Scientist: A tyrosine stands out on the target's β-sheet, with histidines and lysines sharing the site. The target is a bifunctional uridylyltransferase/uridylyl-removing enzyme from Burkholderiales, possibly just one domain of it.

The target sequence is: MVKCRLATIGEGLQVTVYLKDQPDLFARICSYFDQKNFSILDAKIHTTRHGYALDTFLVTEPNFANNYRDIISLIEHELTHLLSSAEPLPEPKRGRLSRLSRTFPITPTVDLRADERGQYYLLTVSANDRNGLLYAIASVLATYRISLHTAKIMTLGERVEDVFLVDGPTLNNARSQIQLETDLLDALRV

The starting binder, a nanobody, is: QVQLVESGGGLVQPGGSLRLSCAASGSYFEIMLSGWYRQAPGEQRESVASMLDPRHIFYADSVKGRFTISRDNAKNTVALQMNSLKPEDTAVYYCHAIVEIQGRYSEYWGQGTQVTVSS

A model of the two together, with the target as the first chain:
Amino acid sequence: MVKCRLATIGEGLQVTVYLKDQPDLFARICSYFDQKNFSILDAKIHTTRHGYALDTFLVTEPNFANNYRDIISLIEHELTHLLSSAEPLPEPKRGRLSRLSRTFPITPTVDLRADERGQYYLLTVSANDRNGLLYAIASVLATYRISLHTAKIMTLGERVEDVFLVDGPTLNNARSQIQLETDLLDALRV
Amino acid sequence: QVQLVESGGGLVQPGGSLRLSCAASGSYFEIMLSGWYRQAPGEQRESVASMLDPRHIFYADSVKGRFTISRDNAKNTVALQMNSLKPEDTAVYYCHAIVEIQGRYSEYWGQGTQVTVSS
């Protein structure tokens, strides 16, 4: 099931998917919205103990307001079709930077720390904004089999400040944490 | 915390009807998905019906046209109307919900209610 509606809070579309979980589901959904020039602002992710995913995305596109009903129907149809596909997920492509970001690049940062209750980790990413950035991050997380629970994406001029709530066995090993952070920094480089 | 409580199970003859109800209680939550699962003795728990909203509903093939899921958001209840019951429908039925609490999804299950379809 794919459900798309106008968001009740803020601007944009709320997209909810409920289906049997599949490898790289989050990255596949990121790829779809990137190809449609939608920006993901927020995500909530859950996998049931019987292997179903319930994922909700808040997405925006600068010109959607004029035809939102047609866009809603299109997203429900196309995303349903995509997620029924068995096609392999392509490797992420690095998008182009803006001219200002190319002139004034920021040094990317990755920070991983346990949350207040010690149940999860907060992964904080700062980098230049570019197309396919979230897809690249999602692909690295999937490689390490990290469970993503929430994502908050903030764009601040030429940079993004992203916060992910994650867990997984990889995060209980300091060497694996270092390798994950290294691969994330590599994916964030322009 | 969220608590799910089922009611309406029982013994019924083949061809009969039952209505299961599930009440959700707790502080500051929103139901994102609600549904019903069932488990017969010696079998794995299977999805019977799931609902995001009245326009986005899933039914297992074995119950399509016989079972109807509905939800009352004002009362935080979900119901399963089961018609034309068959002996194969004999199982423990579990209320299931995924809720949002403080911006995150959490999964909850009821304790189960027995449905027995027998002569």
């Amino acid at each position: 099931m794919v459900k798309c509606r106008l968001a009740t809070i803020g601007e944009g579309l709320q997209v909810t998917v409920y289906l049997k979980d599949q490898p790289d589901l989050f990255a596949r959904i990121c790829s779809y919205f990137d190809q449609k020039n939608f920006s993901i602002l927020d995500a909530k992710i859950h996998t049931t103990r019987h292997g179903y995913a319930l994922d909700t995305f808040l997405v925006t596109e600068p010109n959607f307001a004029n035809n939102y009903r047609d866009i809603i129907s299109l997203i429900e149809h196309e995303l349903t079709h995509l997620l029924s596909s068995a096609e392999p997920l392509p490797e992420p492509k690095r998008g182009r930077l803006s001219r200002l970001s190319r002139t004034f690049p920021i040094t990317p940062t990755v920070d991983l720390r346990a949350d207040e209750r010690g149940q999860y980790y907060l992964l904080t990413v700062s980098a230049n904004d570019r197309n396919g950035l979230l897809y690249a991050i999602a692909s690295v997380l999937a490689t390490y089999r990290i469970s993503l629970h929430t994502a908050k994406i903030m764009t601040l001029g030429e940079r993004v400040e992203d916060v992910f709530l994650v867990d997984g066995p990889t995060l209980n090993n300091a060497r694996s944490q270092i390798q994950l952070e290294t691969d994330l920094l590599d994916a964030l480089r322009v | 915390q969220v608590q799910l409580v089922e009611s309406g199970g029982g013994l019924v003859q083949p061809g009969g009807s039952l209505r299961l109800s599930c009440a959700a209680s707790g502080s500051y939550f929103e139901i994102m998905l609600s549904g019903w699962y069932r488990q017969a003795p010696g079998e794995q728990r299977e999805s019977v019906a799931s609902m995001l909203d009245p326009r986005h509903i899933f039914y297992a093939d074995s119950v399509k046209g016989r079972f109807t899921i509905s939800r009352d958001n004002a009362k935080n209840t979900v119901a399963l109307q089961m018609n034309s019951l068959k002996p194969e429908d004999t199982a423990v039925y579990y209320c299931h919900a995924i809720v949002e609490i403080q911006g995150r999804y959490s999964e909850y299950w009821g304790q189960g209610t027995q449905v027995t379809v027998s002569s």

How does it sit on the target?

Colleague: Its CDR1 and CDR2 loops reach the target's Met1, Lys3, Thr16 and Tyr18. CDR3 lies across the target's Lys44, His46 and Leu54, and framework residues meet the target's His50 loop. Numbering is sequential along each chain, not by an antibody scheme. All the structures and binding outcomes here come from computation, and none is measured.

Scientist: Each step mutates the running best binder and is compared with it. What would you expect Arg104→Phe to do to binding strength?

Colleague: Probably nothing. In CDR3, phenylalanine rests against the target's Leu165 just as arginine does, so that contact seems not to need a charge. Elsewhere, the binder's Glu107 and Tyr37 lose touch with the target's His46 and His50, respectively, with no clear net cost. The starting design stays.

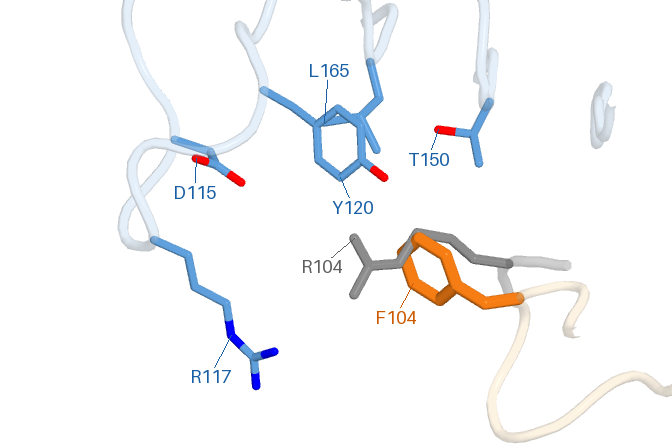
Arg104→Phe near the target's Tyr120 and Leu165, with the old side chain gray, the new one orange and target residues blue. The close-ups each come from a single predicted structure, whose polar contacts are dashed; some don't hold up in repeat predictions, and the text doesn't count them.

Scientist: How would you describe the impact of Gly103→Asn?

Colleague: Negligible, the predictions say. This CDR3 glycine only grazes the target's Lys44 and Thr150, whereas asparagine lies against Lys44 and hydrogen-bonds to it. An exposed hydrogen bond may do little more than replace one made with water. The mutation is not kept.

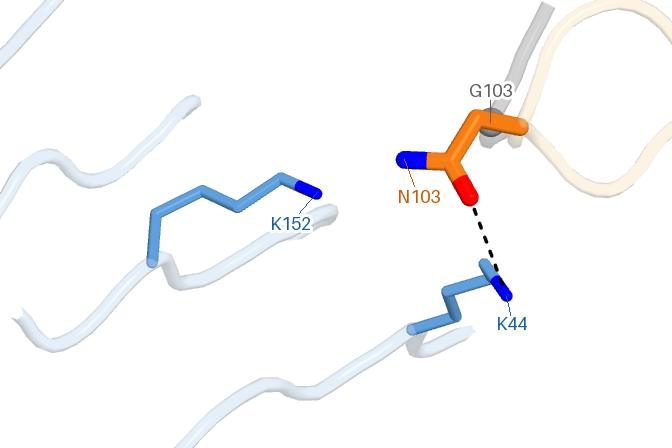
Gly103→Asn with the target's Lys44 and Lys152.

Scientist: True or false: Tyr105→Leu would boost affinity.

Colleague: True, predicted affinity goes up. The CDR3 tyrosine contacts the target's Lys44, His46 and Leu54 and hydrogen-bonds to its Thr56. Leucine gives up Thr56, keeps the others and adds the target's Ile45. A compact, nonpolar side chain may settle more closely onto these strands. The binder's Glu30 also gains a salt bridge with the target's Arg5, which could contribute. This becomes the running best.

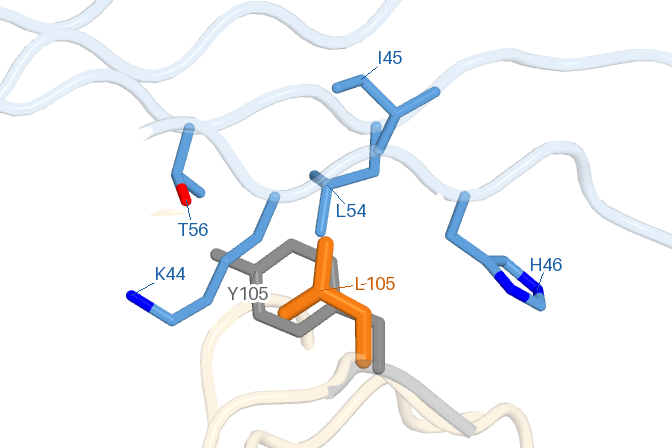
Leu replacing Tyr105 beside the target's Lys44, Ile45, His46, Leu54 and Thr56.

Scientist: What would you expect from Ser50→Gly together with Ile98→Leu?

Colleague: Probably no change in binding. In CDR3, leucine keeps isoleucine's contacts with the target's His46 and Leu54, as suits a side chain of the same size and character. In CDR2, glycine loses serine's contact with the target's Tyr18, and the binder's Tyr37 loses its hydrogen bond to that ring. Meanwhile the binder's Phe58 meets Tyr18, and its Phe29 meets the target's Ile9. Gains and losses may cancel, and neither mutation is kept.

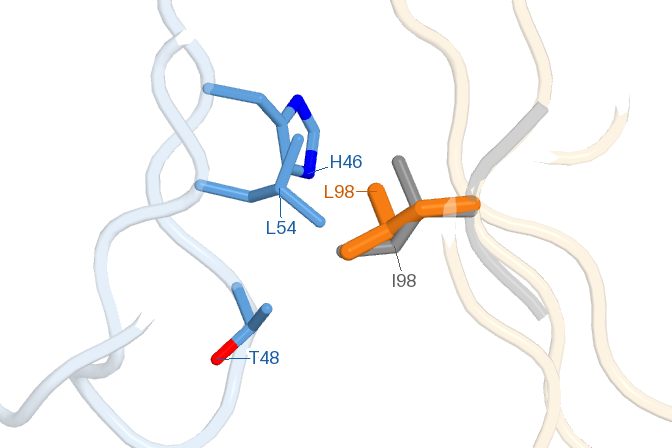
Ile98→Leu with the target's His46, Thr48 and Leu54.

Scientist: And the impact of Asp53→Lys?

Colleague: Strongly negative, most likely. This CDR2 aspartate forms a salt bridge with the target's Lys3. With lysine there, the binder has no reliable modelled placement, so I can't describe new contacts. Losing the charge pair is a plausible cause, and putting a positive charge beside Lys3 could add repulsion. Aspartate stays.

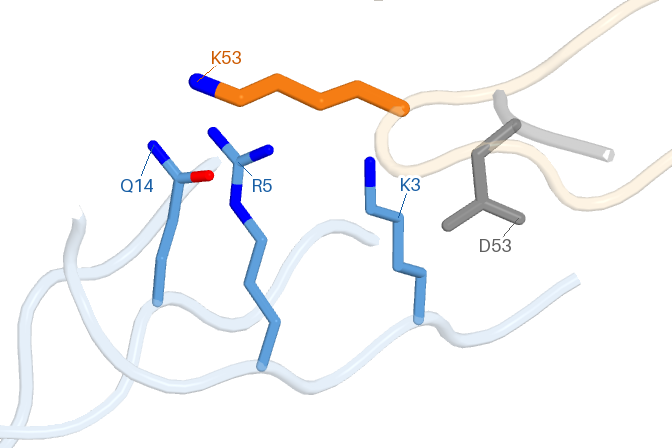
Asp53→Lys overlaid on the earlier pose, with the target's Lys3, Arg5 and Gln14.

Scientist: True or false: Ile98→Thr would raise affinity.

Colleague: False; predicted affinity falls sharply. Isoleucine touches both His46 and Leu54 on the target, while threonine reaches only Leu54. The binder's Leu105 also loses the target's Ile45, and its Phe58 loses the target's Met1. Threonine branches like isoleucine but is smaller and polar, so it probably underfills this spot. It is dropped.

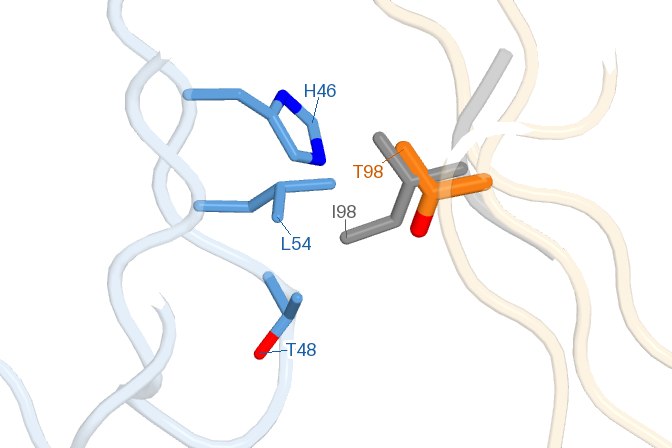
Ile98→Thr with the target's His46, Thr48 and Leu54.

Scientist: What would you expect Ile98→Arg to do?

Colleague: Probably weaken binding a great deal. The modelled complex is too uncertain to show what replaces isoleucine's contacts. I infer that the space against the target's His46 and Leu54 suits a medium-sized hydrocarbon, and a long, charged side chain would be costly to bury there. Isoleucine stays.

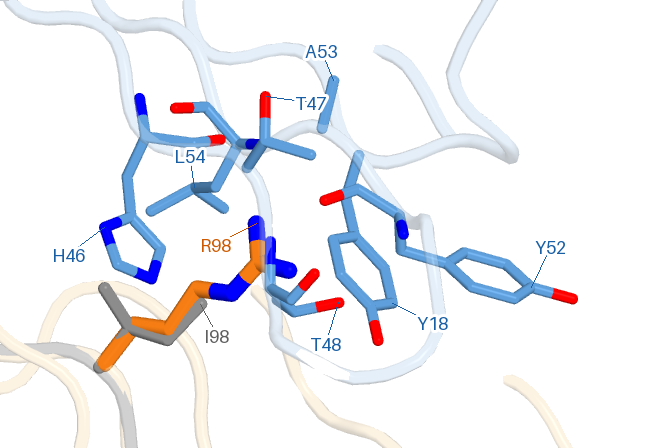
Ile98→Arg overlaid on the earlier pose, with the target's Tyr18, His46, Thr48 and Leu54.

Scientist: How would you describe the impact of Met32→Leu?

Colleague: Negligible, most likely. The CDR1 methionine only skims the target's Gln14, Thr16, Leu54 and Thr56, and leucine does much the same, without Thr16. The binder's Arg104 loses a contact with the target's Tyr120. Swapping one loosely engaged nonpolar residue for another seems to matter little, and the running best is unchanged.

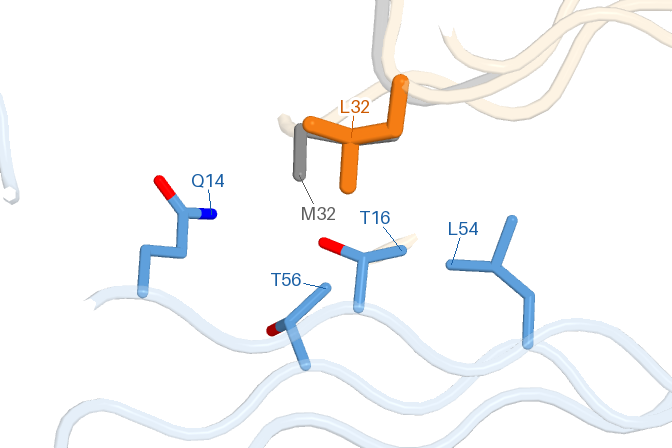
Met32→Leu with the target's Gln14, Thr16, Leu54 and Thr56.

Scientist: True or false: Ile57→Thr would improve affinity.

Colleague: False; predicted affinity stays level. Either side chain at this CDR2 position merely brushes the target's Met1. The same substitution is costly at binder position 98, presumably because isoleucine does much more at the interface there. This one is not carried forward.

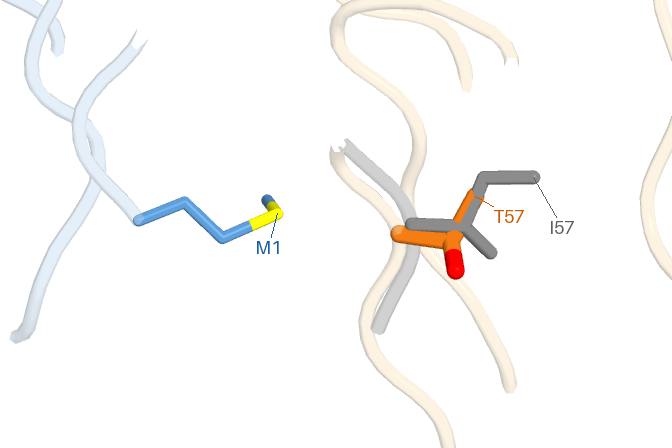
Ile57→Thr beside the target's Met1.

Scientist: What would you expect of Leu33→Pro combined with Ser50→Tyr?

Colleague: Probably far weaker binding. The CDR1 leucine lies against the target's Tyr18 and Leu54, and the serine also touches Tyr18. The variant has no dependable modelled position. Proline could distort the backbone, or tyrosine could crowd the target's ring, but I can't separate the two. Both are discarded.

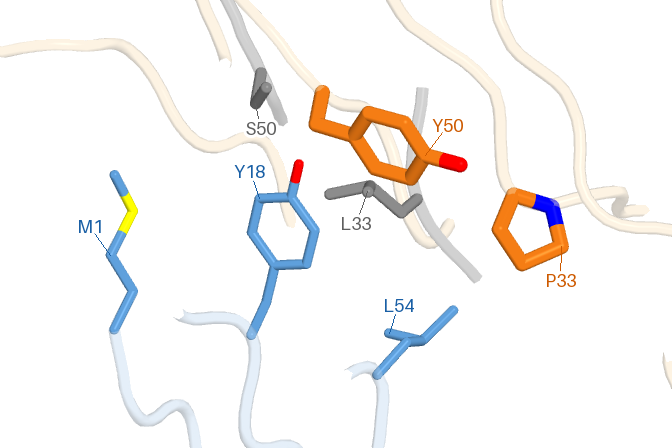
Leu33→Pro and Ser50→Tyr with the target's Met1, Tyr18 and Leu54.

Scientist: What about the impact of Leu52→Asp?

Colleague: Very negative, by prediction. This CDR2 leucine nestles among the target's Met1, Lys3, Thr16 and Tyr18, and with aspartate no convincing complex emerges. An acid near Lys3 might sound attractive, but it probably takes away nonpolar contact and puts a charge where water is scarce. Leucine stays.

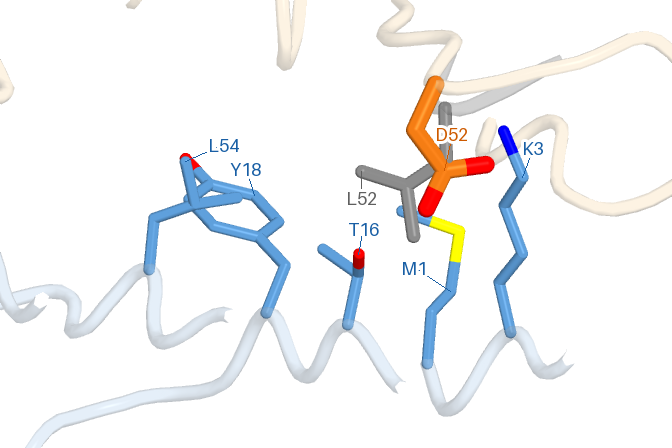
Leu52→Asp overlaid on the earlier pose, with the target's Met1, Lys3, Thr16, Tyr18 and Leu54.

Scientist: True or false: Asp53→Ile would boost affinity.

Colleague: False; computed affinity drops steeply. The binder's placement becomes uncertain, and isoleucine cannot make aspartate's salt bridge with the target's Lys3. Since isoleucine is uncharged, repulsion alone seems unable to explain this position's sensitivity. The mutation is rejected.

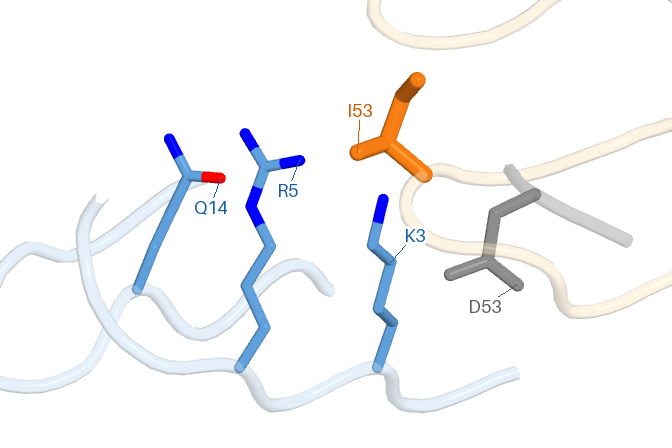
Asp53→Ile overlaid on the earlier pose, with the target's Lys3, Arg5 and Gln14.

Scientist: What would you expect His56→Gly to do?

Colleague: Probably weaken binding. In the running best, this CDR2 histidine leans on the target's Lys3 and hydrogen-bonds to Glu76 on a target helix. Glycine does neither and only grazes the target's Met1. The binder's Phe58 loses Met1, and its Leu105 loses the target's Ile45 and Leu54, suggesting that the histidine helps seat the wider interface. It stays.

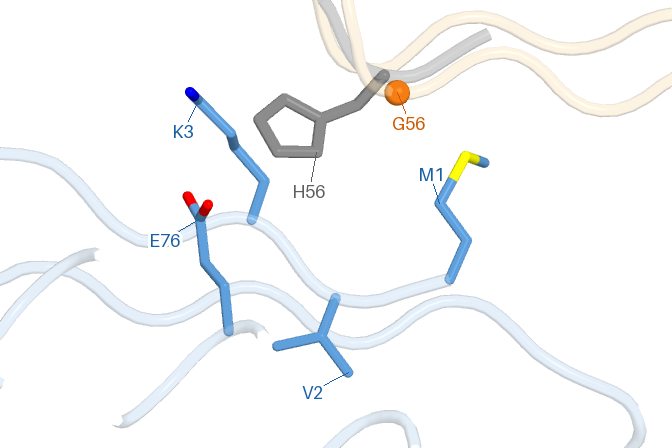
His56→Gly with the target's Met1, Val2, Lys3 and Glu76.

Scientist: How would you describe the impact of Asp53→Asn?

Colleague: Strongly negative, most likely, and again the complex cannot be modelled with confidence. Asparagine has nearly aspartate's shape and can hydrogen-bond, but it has no charge. Taken with lysine and isoleucine, that points to the salt bridge with the target's Lys3 as what matters. Aspartate is retained.

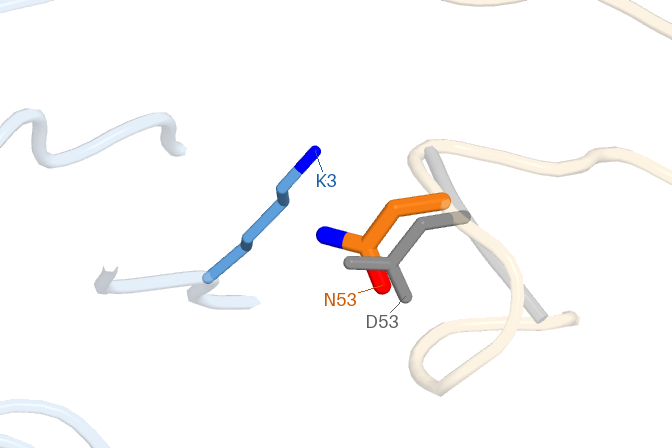
Asp53→Asn overlaid on the earlier pose, with the target's Lys3.

Scientist: True or false: Met32→Pro with Leu33→Tyr would raise affinity.

Colleague: True, modelled affinity rises. Where methionine only skims the surface, proline rests on the target's Leu54. Tyrosine keeps leucine's contacts with the target's Tyr18 and Leu54, and the binder's Phe29 picks up the target's Ile9. Proline may stiffen CDR1 and the aromatic ring may cover more surface, but neither can be credited alone. Both join Leu105 in the running best.

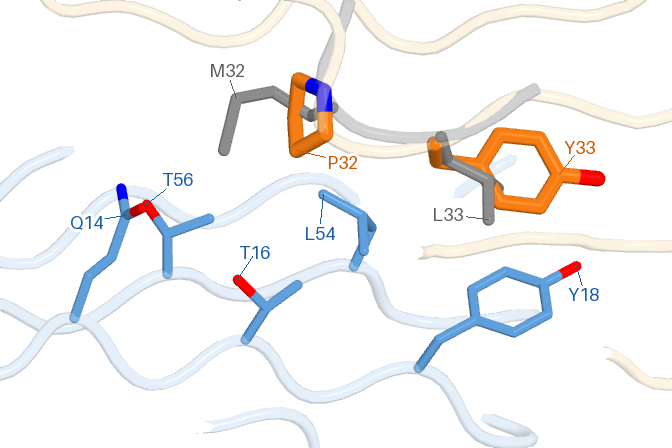
Met32→Pro and Leu33→Tyr with the target's Gln14, Thr16, Tyr18, Leu54 and Thr56.

Scientist: What would you expect Phe58→Glu to do?

Colleague: Probably strengthen binding. In CDR2, glutamate lies against the target's Met1 as phenylalanine does, and the binder's His56 gains close contact with the target's Glu76. Glutamate shows no salt bridge of its own, so the contacts don't fully explain the gain. This is the new running best.

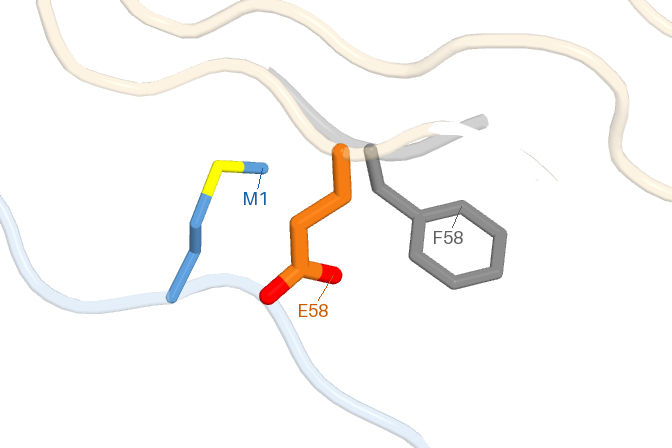
Phe58→Glu beside the target's Met1.

Scientist: And the impact of Ile98→Trp with Glu107→Gln?

Colleague: Heavily negative in the predictions, with no trustworthy arrangement of the complex. Isoleucine sits on the target's His46 and Leu54. The CDR3 glutamate touches the target's Thr48 and hydrogen-bonds to its His46 and Arg49 backbone. Tryptophan may be too bulky, and neutral glutamine may hold those bonds less well; either could be responsible. Neither is kept.

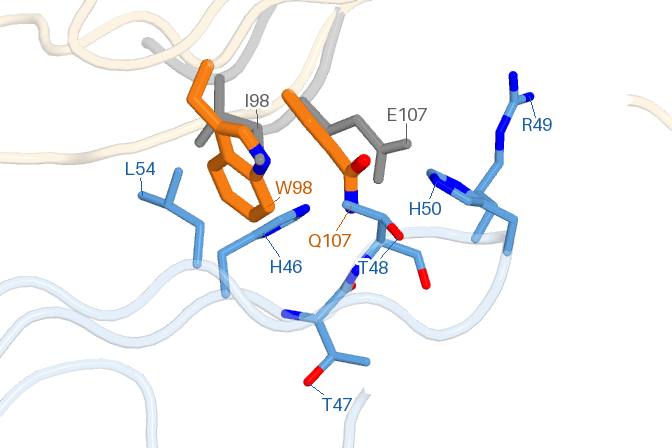
Ile98→Trp and Glu107→Gln overlaid on the earlier pose, with the target's His46, Thr48, Arg49, His50 and Leu54.

Scientist: Which design comes out best overall?

Colleague: The one carrying Tyr105→Leu, Met32→Pro, Leu33→Tyr and Phe58→Glu. It is predicted to bind far better than the start, with a confidently modelled interface in which its Tyr33 also hydrogen-bonds to the target's Tyr18.

Its sequence is: QVQLVESGGGLVQPGGSLRLSCAASGSYFEIPYSGWYRQAPGEQRESVASMLDPRHIEYADSVKGRFTISRDNAKNTVALQMNSLKPEDTAVYYCHAIVEIQGRLSEYWGQGTQVTVSS

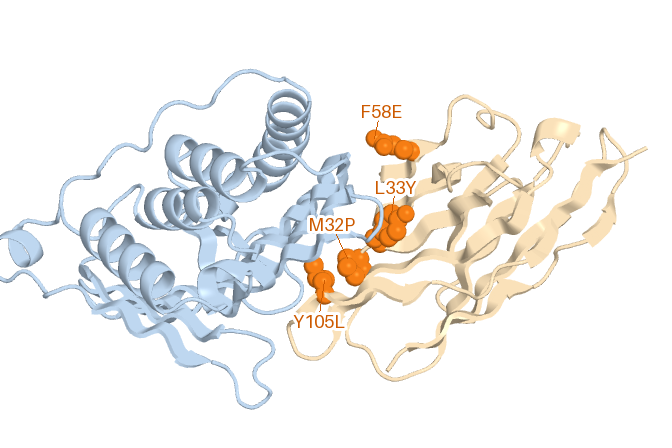
The final complex, with the target pale blue, the binder pale orange and side chains that differ from the start shown as orange spheres.

Scientist: So what does this target want from a binder?

Colleague: The predictions favor nonpolar cover across the sheet, with well-placed polar partners around it. On the binder, that means leucine at 52 against the target's Thr16 and Tyr18, and medium-sized aliphatic residues at 98 and 105 over the target's His46 and Leu54. They favor aspartate at 53 for the target's Lys3, histidine at 56 for its Glu76, the Pro32 and Tyr33 pair, and glutamate at 58. The binder's Glu30, Glu100 and Glu107 meet the target's Arg5, Lys44 and His46, respectively, though none is tested alone.

The substitutions tried at binder positions 57, 103 and 104 make little predicted difference. The predictions argue against removing the negative charge at 53, putting an acid at 52, placing polar or charged residues at 98, or cutting 56 back to glycine. They also disfavor pairing Pro33 with Tyr50, or Trp98 with Gln107.